The target is a DUF721 domain-containing protein from Acidobacteriota. Its binding site combines a helical surface with neighbouring strands and loops, and the binder is a nanobody.

Target sequence: MRPPGGFSPLEAAADGVLRRMSSGESALLWIQARWPRIVGEPLSRKIAPAALSGRRLTLSLLDPSWRKPVEAALPELEKKLAVELPRVRPWVVLRKGDA

Starting nanobody sequence: EVQLVESGGGLVQPGGSLRLSCAASGRTSSLPVMAWFRQAPGQEREFVAGIKVSTGNTLYADSVRGRFTNSRDNSKNTLYLQMNSLRAEDTAVYYCAASRRYSLDDIEGSSSYDYWGQGTLVTVSS

In silico complex, binder last:
């Protein structure tokens, strides 16, 4: 069982650098790389991080039938993201998926 | 029904400060997102700041970041906008807005918000 946080020494170092960066592209790439760990494997197949502009994180809905469960989960997801990326503290929005 | 009433506008010199309030009444438990917009004469309504009520998470337009602070007193159902280092271009009617949805497609678009106050005038002039 992996401990909470789950970082190898290299991942911890890279995470430290990304958490200090204000670049939207660097932070988005970090979120995308870690997405299943952040939201859990099942949810990671239903929504995807599509864009980050400043602090606004836009999620795409990949499965329209999951809109209600995803919307209900957004406040807790936003709290998790604030813990993972305390300098960014993403403001989460869910847009229609373009799939 | 939800009603939003803004107050705190007035005349202030450049570099001064004002604090706006937005009192919400009615069925306010279903307002997960609130925001401030402003409209100068001859301009379109412009997003200023937003807040997620349950988390306190805030978002600012680039033009006001670092000068304005959006906050909420949950016990009073009141949204505040602390405006510091005011400039002439901040002159506008300021509106409080609220949405029934947690996630908005376009948080900066006025059409994303369901409820609006009548506005309070802020004039920054020497």
């Amino acid at each position: 069982m992996r401990p909470p946080g789950g970082f190898s020494p290299l991942e911890a170092a890279a995470d430290g650098v990304l958490r200090r960066m204000s670049s939207g592209e660097s932070a988005l790439l970090w979120i995308q790389a870690r997405w299943p760990r952040i939201v859990g494997e099942p949810l990671s197949r239903k929504i995807a991080p599509a864009a980050l502009s400043g602090r606004r994180l836009t999620l795409s809905l990949l499965d329209p039938s999951w809109r209600k469960p995803v919307e209900a989960a957004l406040p807790e997801l936003e709290k998790k993201l604030a813990v993972e990326l305390p300098r960014v503290r993403p403001w989460v929005v869910l847009r229609k998926g373009d799939a | 029904e939800v009603q939003l009433v803004e107050s705190g506008g007035g005349l202030v010199q450049p570099g001064g400060s004002l604090r706006l309030s937005c009192a919400a009444s009615g069925r306010t438990s279903s307002l997960p997102v609130m925001a401030w917009f402003r409209q100068a004469p001859g301009q379109e309504r412009e997003f200023v700041a937003g807040i997620k009520v349950s988390t306190g998470n805030t978002l600012y337009a680039d033009s006001v970041r670092g000068r304005f602070t959006n906050s909420r007193d949950n016990s009073k159902n009141t949204l505040y906008l602390q405006m510091n280092s005011l400039r002439a271009e901040d002159t506008a009617v300021y509106y409080c807005a609220a949405s029934r949805r947690y996630s908005l497609d376009d948080i900066e678009g006025s059409s994303s918000y369901d409820y609006w106050g009548q506005g309070t005038l802020v004039t920054v002039s020497s």

Residues are numbered sequentially along each chain, without an antibody numbering scheme. On the target, the helical surface includes Leu74, Pro75, Glu78 and Lys79, a strand runs from Trp91 to Arg95, and Arg55 and Arg56 lie nearby. Every structure here is computed, and every verdict on binding comes from a prediction of interface quality, with nothing measured. The starting nanobody is the running best as we begin.

## Two neighbours in CDR3

What does Tyr102→Trp + Ser103→Ile do? The nanobody's Tyr102 rests on target Leu74 and Pro75 and hydrogen-bonds to Glu78, while its Ser103 touches target Leu94 and bonds to that residue's backbone.

The pair is predicted to be neutral, so the running best stays. Both hydrogen bonds go, but Trp102 covers the same three helix residues and Ile103 meets both leucines. Added nonpolar contact may offset the lost bonds. Nanobody Arg101 also comes near the like-charged target Arg67.

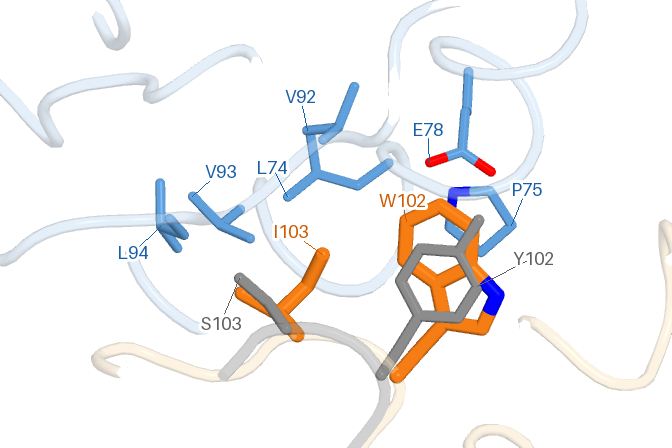
Tyr102→Trp + Ser103→Ile near target Leu74, Pro75, Glu78 and Leu94, with old side chains gray, new ones orange and target residues blue. These views use one predicted model apiece and draw its polar contacts as dashes; a bond that most other predictions lack is treated as absent in the text.

## Tyrosine and aspartate in CDR2

How about Lys52→Tyr + Thr58→Asp? Nanobody Lys52 forms a salt bridge with target Glu78, lies against Trp91 and hydrogen-bonds to the Val92 backbone. The backbone of nanobody Thr58 bonds to target Arg55.

This mutant is predicted to bind far more weakly, and it has no reliable placement on the target. Tyrosine cannot supply lysine's positive charge, a plausible cause, though the aspartate may contribute.

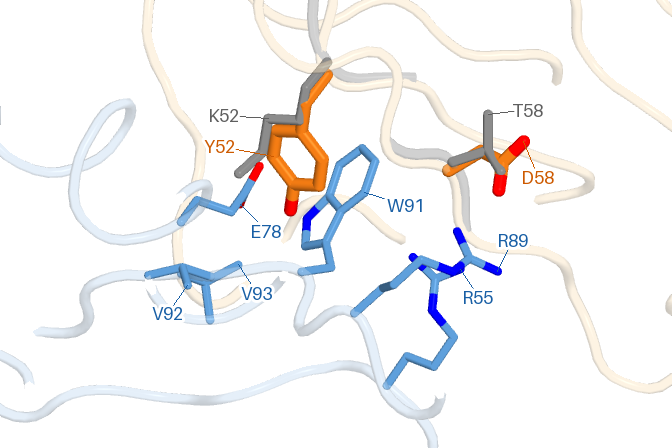
Lys52→Tyr + Thr58→Asp, laid onto the earlier pose, near target Arg55, Glu78, Trp91 and Val92.

## Removing a side chain

What follows from Leu59→Gly, when this CDR2 leucine leans on target Trp91?

The replacement is predicted to diminish binding, and the pose becomes uncertain. Glycine offers nothing to cover the tryptophan ring and loosens the backbone, either of which could explain the loss.

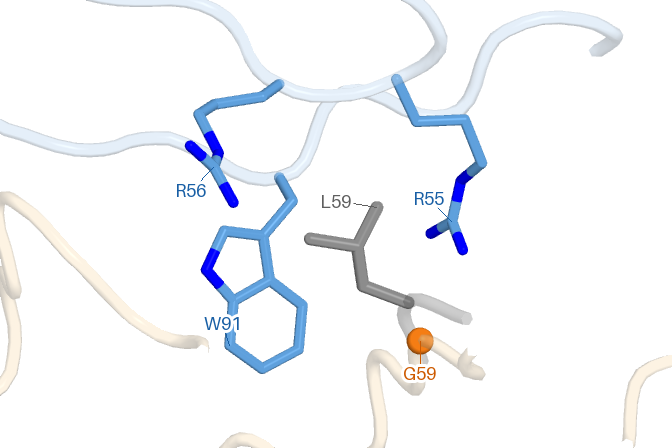
Leu59→Gly beside target Arg55, Arg56 and Trp91.

## Adding a side chain

And Gly50→Leu, at a CDR2 position that only grazes target Trp91?

It underperforms in silico, with no dependable pose. There is probably too little room for leucine between the nanobody and the ring.

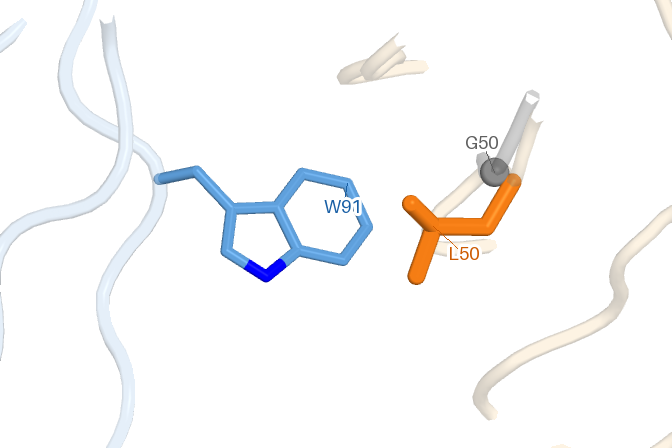
Gly50→Leu beside target Trp91.

## A more hydrophobic CDR2

How does Lys52→Ile + Thr55→Trp + Leu59→Ile fare? In the nanobody, Lys52 pairs with target Glu78, Thr55 hydrogen-bonds to Glu78 and touches Lys79, and Leu59 meets Trp91.

The combination is predicted to be strongly deleterious, and its binding mode is unresolved. Replacing two polar partners of a glutamate with hydrophobic groups probably leaves its charge poorly satisfied, but no single replacement can be blamed.

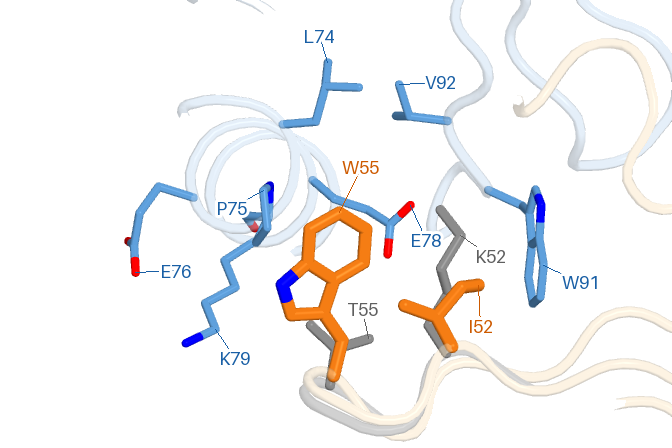
Lys52→Ile and Thr55→Trp, laid onto the earlier pose, near target Glu78, Lys79 and Trp91.

## Trimming CDR3

What should we expect of Ser103→Ala + Glu108→Asp? Nanobody Ser103 bonds to the backbone of target Leu94, and nanobody Glu108 just brushes target Arg56.

The mutant is predicted to bind more tightly and becomes the running best. Ala103 gives up the hydrogen bond but nestles against target Val93 and Leu94, while Asp108 forms a salt bridge with Arg56. Nanobody Tyr102 also settles against target Glu78, and Arg101 approaches target Arg67. The shorter acid may position its charge better, though the two replacements cannot be credited separately.

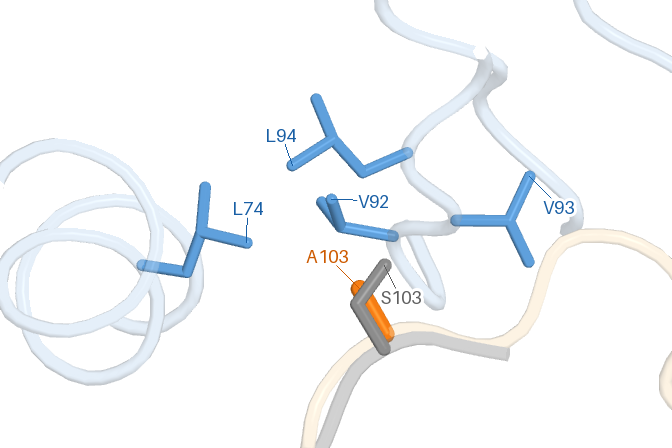
Ser103→Ala near target Leu74, Val92, Val93 and Leu94.

## Serine and isoleucine in CDR2

Where does Lys52→Ser + Thr58→Ile lead? Nanobody Lys52 still links target Glu78, Trp91 and Val92, and the Thr58 backbone holds target Arg55.

Binding is predicted to be much weaker, and no trustworthy pose emerges. Serine is polar, but probably too short to span these partners, and it carries no charge. The isoleucine's share is unknown.

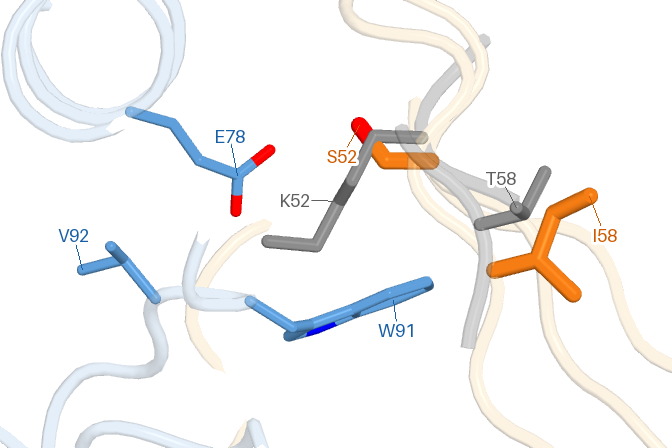
Lys52→Ser + Thr58→Ile near target Glu78, Trp91 and Val92.

## Proline in CDR3

What happens with Ile107→Pro, where the nanobody's isoleucine lies against target Arg56, Trp91 and Val93?

Proline is predicted to boost binding and is carried into the running best. It touches the same three residues, so the contacts do not explain the gain. Its ring may steady the loop in a suitable shape.

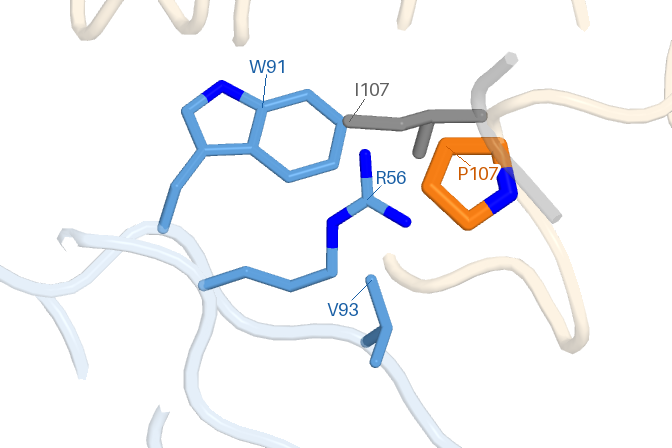
Ile107→Pro beside target Arg56, Trp91 and Val93.

## Nonpolar replacements in two loops

What of Thr55→Val + Leu59→Phe + Tyr102→Leu? Nanobody Thr55 touches target Lys79 and Leu59 touches Trp91, while Tyr102 covers Leu74, Pro75 and Glu78 and hydrogen-bonds to the glutamate.

This mutant underperforms badly in silico and cannot be placed with confidence. Leucine may cover the helix less well than a flat ring, or phenylalanine may crowd target Trp91; the causes are entangled.

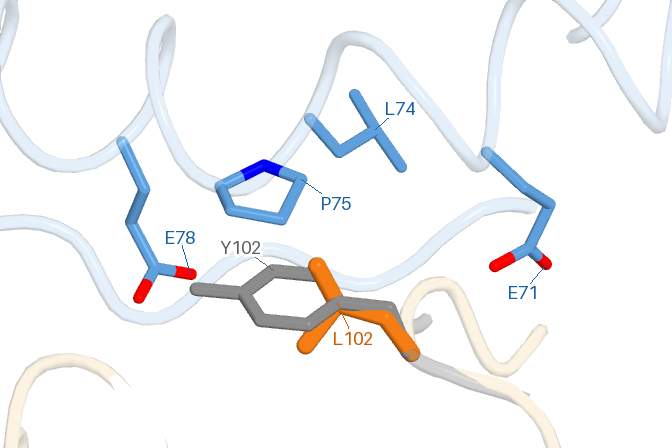
Tyr102→Leu, laid onto the earlier pose, near target Glu71, Leu74, Pro75 and Glu78.

## Methionine and tyrosine

How does the target receive Lys52→Met + Leu104→Tyr? Nanobody Lys52 has its salt bridge to target Glu78, and Leu104 in CDR3 makes a backbone-to-backbone hydrogen bond with target Leu94.

The pair is predicted to diminish binding sharply, leaving the pose in doubt. Methionine has roughly lysine's reach without its charge. Every mutant lacking Lys52 has fallen steeply, which suggests the charge matters, although each carries another replacement too.

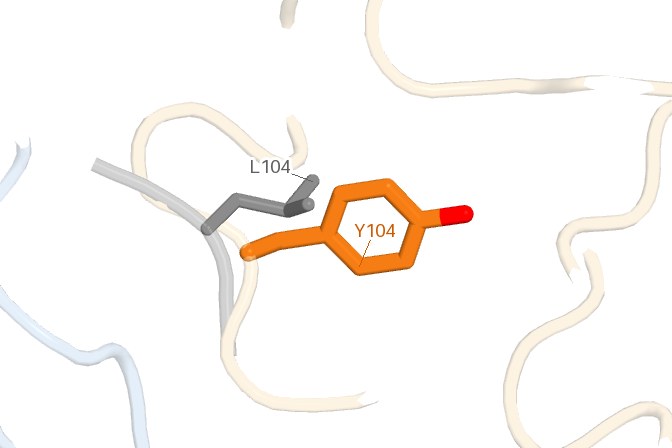
Leu104→Tyr, with no target residue close enough to be drawn.

## A hydroxyl and two outlying positions

What comes of Ser54→Ala + Tyr102→Phe + Asp106→Asn? Nanobody Ser54 and Asp106 have no lasting contact with the target, whereas Tyr102 lies on the helix with its hydroxyl bonded to target Glu78.

Together they are predicted to be beneficial, and all three join the running best. Phe102 keeps the contacts with target Leu74, Pro75 and Glu78, so the hydrogen bond appears dispensable. Ala54 and Asn106 remain out of steady contact, and the source of the gain is unclear.

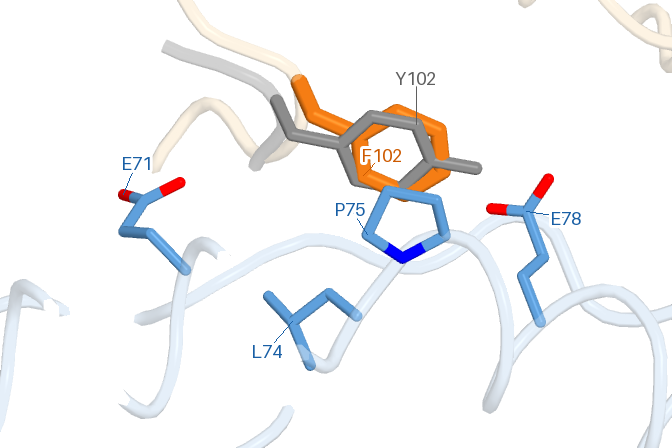
Tyr102→Phe near target Glu71, Leu74, Pro75 and Glu78.

## Along the target's strand

What is the effect of Gly50→Ser + Leu104→Gln + Pro107→Trp? The backbone of nanobody Gly50 now bonds to target Trp91, that of Leu104 bonds to Leu94, and Pro107 sits against Trp91 and Val93.

The mutant is predicted to bind more weakly. Ser50 touches target Trp91, but both backbone bonds vanish, and Gln104 and Trp107 only skim the target. Nanobody Val33 and Asn57 lose interactions with Trp91, and Leu59 loses Arg56, while Thr55 gains contact with target Pro75 and Glu78. Extra bulk seems to shift the nanobody away from the strand.

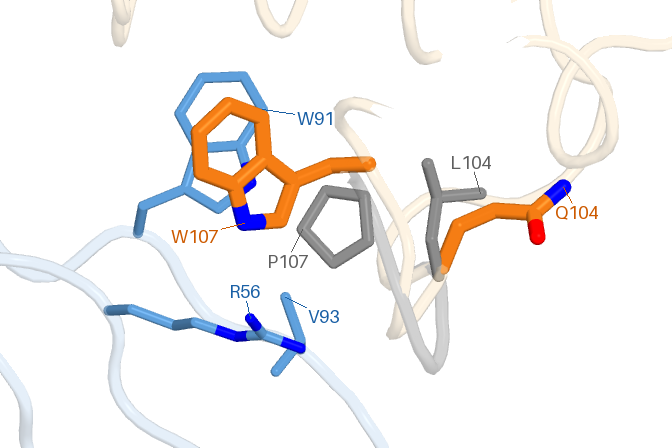
Leu104→Gln and Pro107→Trp near target Arg56, Trp91 and Val93.

## A longer acid

Does Asp105→Glu matter, given that this CDR3 aspartate makes only faint contact with target Leu94 and Arg95?

The replacement is predicted to be deleterious. Glu105 brushes target Val93 through Lys96 without forming a salt bridge. These contacts offer no clear explanation, though aspartate may suit the loop's shape better.

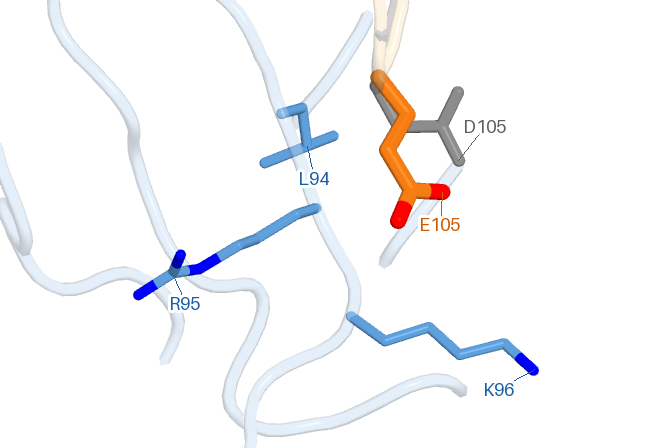
Asp105→Glu near target Leu94, Arg95 and Lys96.

## The same acid in company

What about Leu31→Ile + Asp105→Glu + Gly109→Ser? Nanobody Asp105 lightly meets target Leu94 and Arg95, while Leu31 in CDR1 and Gly109 in CDR3 have no steady target partner.

This set is predicted to be neutral and is not kept. Glu105 now rests against target Lys96, and the other two still lack steady contact. One or both apparently offset the glutamate's cost, perhaps by adjusting the loops.

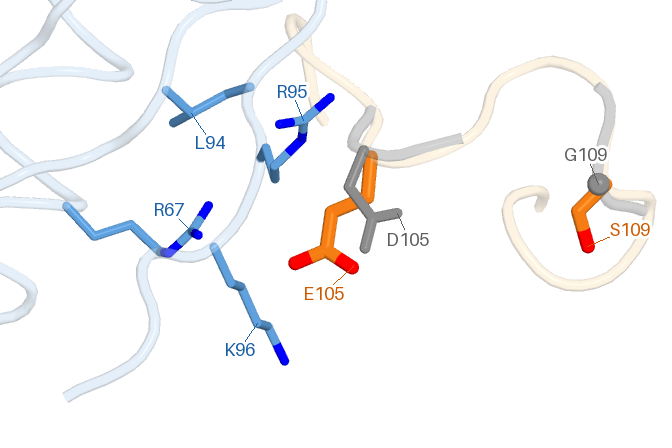
Asp105→Glu and Gly109→Ser near target Arg67, Leu94, Arg95 and Lys96.

## Polar groups near the arginines

How does Thr58→Asp + Leu59→Gln + Leu104→Trp turn out? Nanobody Thr58 and Leu104 make backbone bonds to target Arg55 and Leu94, respectively, and Leu59 lies against Arg55, Arg56 and Trp91.

It is predicted to bind far more weakly. Asp58 adds a salt bridge to target Arg55, and Gln59 bonds to Arg56 while still touching Trp91. But Trp104 loses the backbone bond and merely grazes Val93 and Leu94. Exposed polar pairs probably cannot make up for poorer strand pairing and the loss of leucine's nonpolar surface.

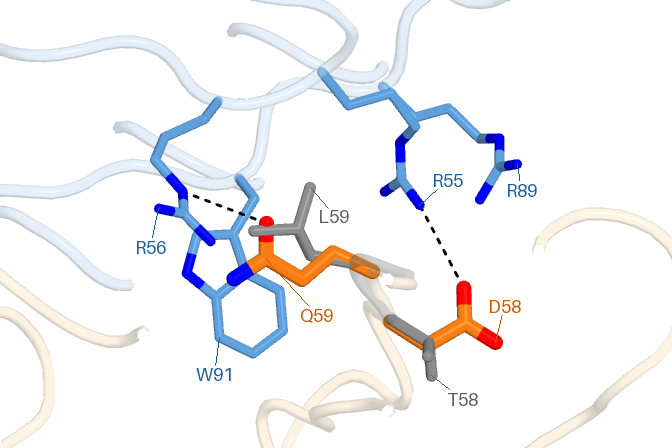
Thr58→Asp and Leu59→Gln near target Arg55, Arg56, Arg89 and Trp91.

## Positive charges in CDR2

What results from Thr55→Leu + Asn57→Arg + Leu59→Lys? Nanobody Thr55 touches target Lys79, and Leu59 contacts both arginines and Trp91. Nanobody Asn57 hydrogen-bonds to target Arg55, Glu78 and the Pro90 backbone, and through its own backbone to Trp91.

These replacements are predicted to be severely deleterious, with no credible pose. Two new positive charges near target Arg55 and Arg56 would likely be repelled, and arginine is unlikely to reproduce asparagine's compact network.

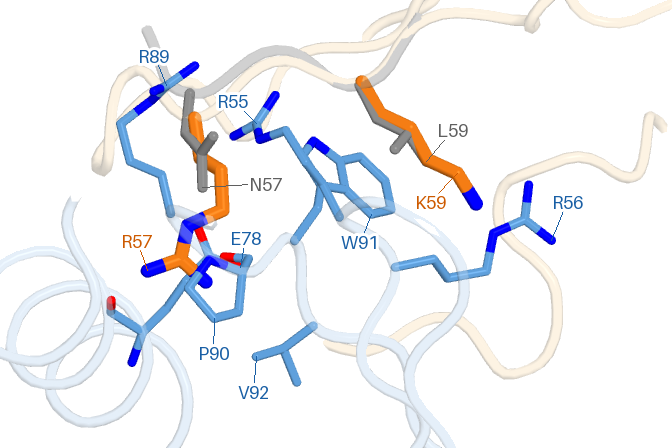
Asn57→Arg and Leu59→Lys, laid onto the earlier pose, near target Arg55, Arg56, Glu78 and Trp91.

## What this target wants

The overall best carries Ser54→Ala + Tyr102→Phe + Ser103→Ala + Asp106→Asn + Ile107→Pro + Glu108→Asp. It is predicted to bind much more tightly than the start, with moderate confidence in the modelled interface.

Final nanobody sequence: EVQLVESGGGLVQPGGSLRLSCAASGRTSSLPVMAWFRQAPGQEREFVAGIKVATGNTLYADSVRGRFTNSRDNSKNTLYLQMNSLRAEDTAVYYCAASRRFALDNPDGSSSYDYWGQGTLVTVSS

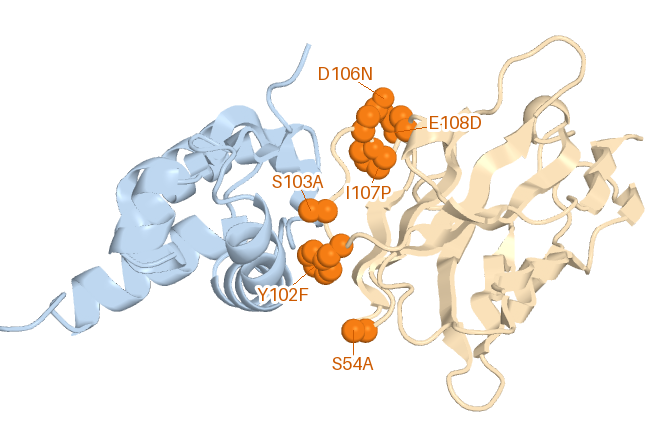
The whole final complex, with the target pale blue, the nanobody pale orange and side chains that differ from the start as orange spheres.

The predictions favor a close fit around target Trp91, made by nanobody Val33, Leu59 and Pro107, with Gly50 leaving room. They favor Lys52 and Asn57 as polar partners for target Glu78 and the nearby backbone, with Thr55 beside target Lys79. In CDR3, they favor an aromatic ring at 102 over target Leu74 and Pro75, a small residue at 103, Leu104 paired with the backbone of target Leu94, and a short acid at 108 facing target Arg56.

They argue against removing Lys52's charge, adding bulk at nanobody positions 50, 104 or 107, replacing Leu59, lengthening Asp105 on its own, and bringing positive charges toward target Arg55 and Arg56. The evidence is most direct for Gly50, Leu59, Asp105 and Pro107, each examined through a single replacement; the other preferences are inferred from combined replacements and modelled contacts.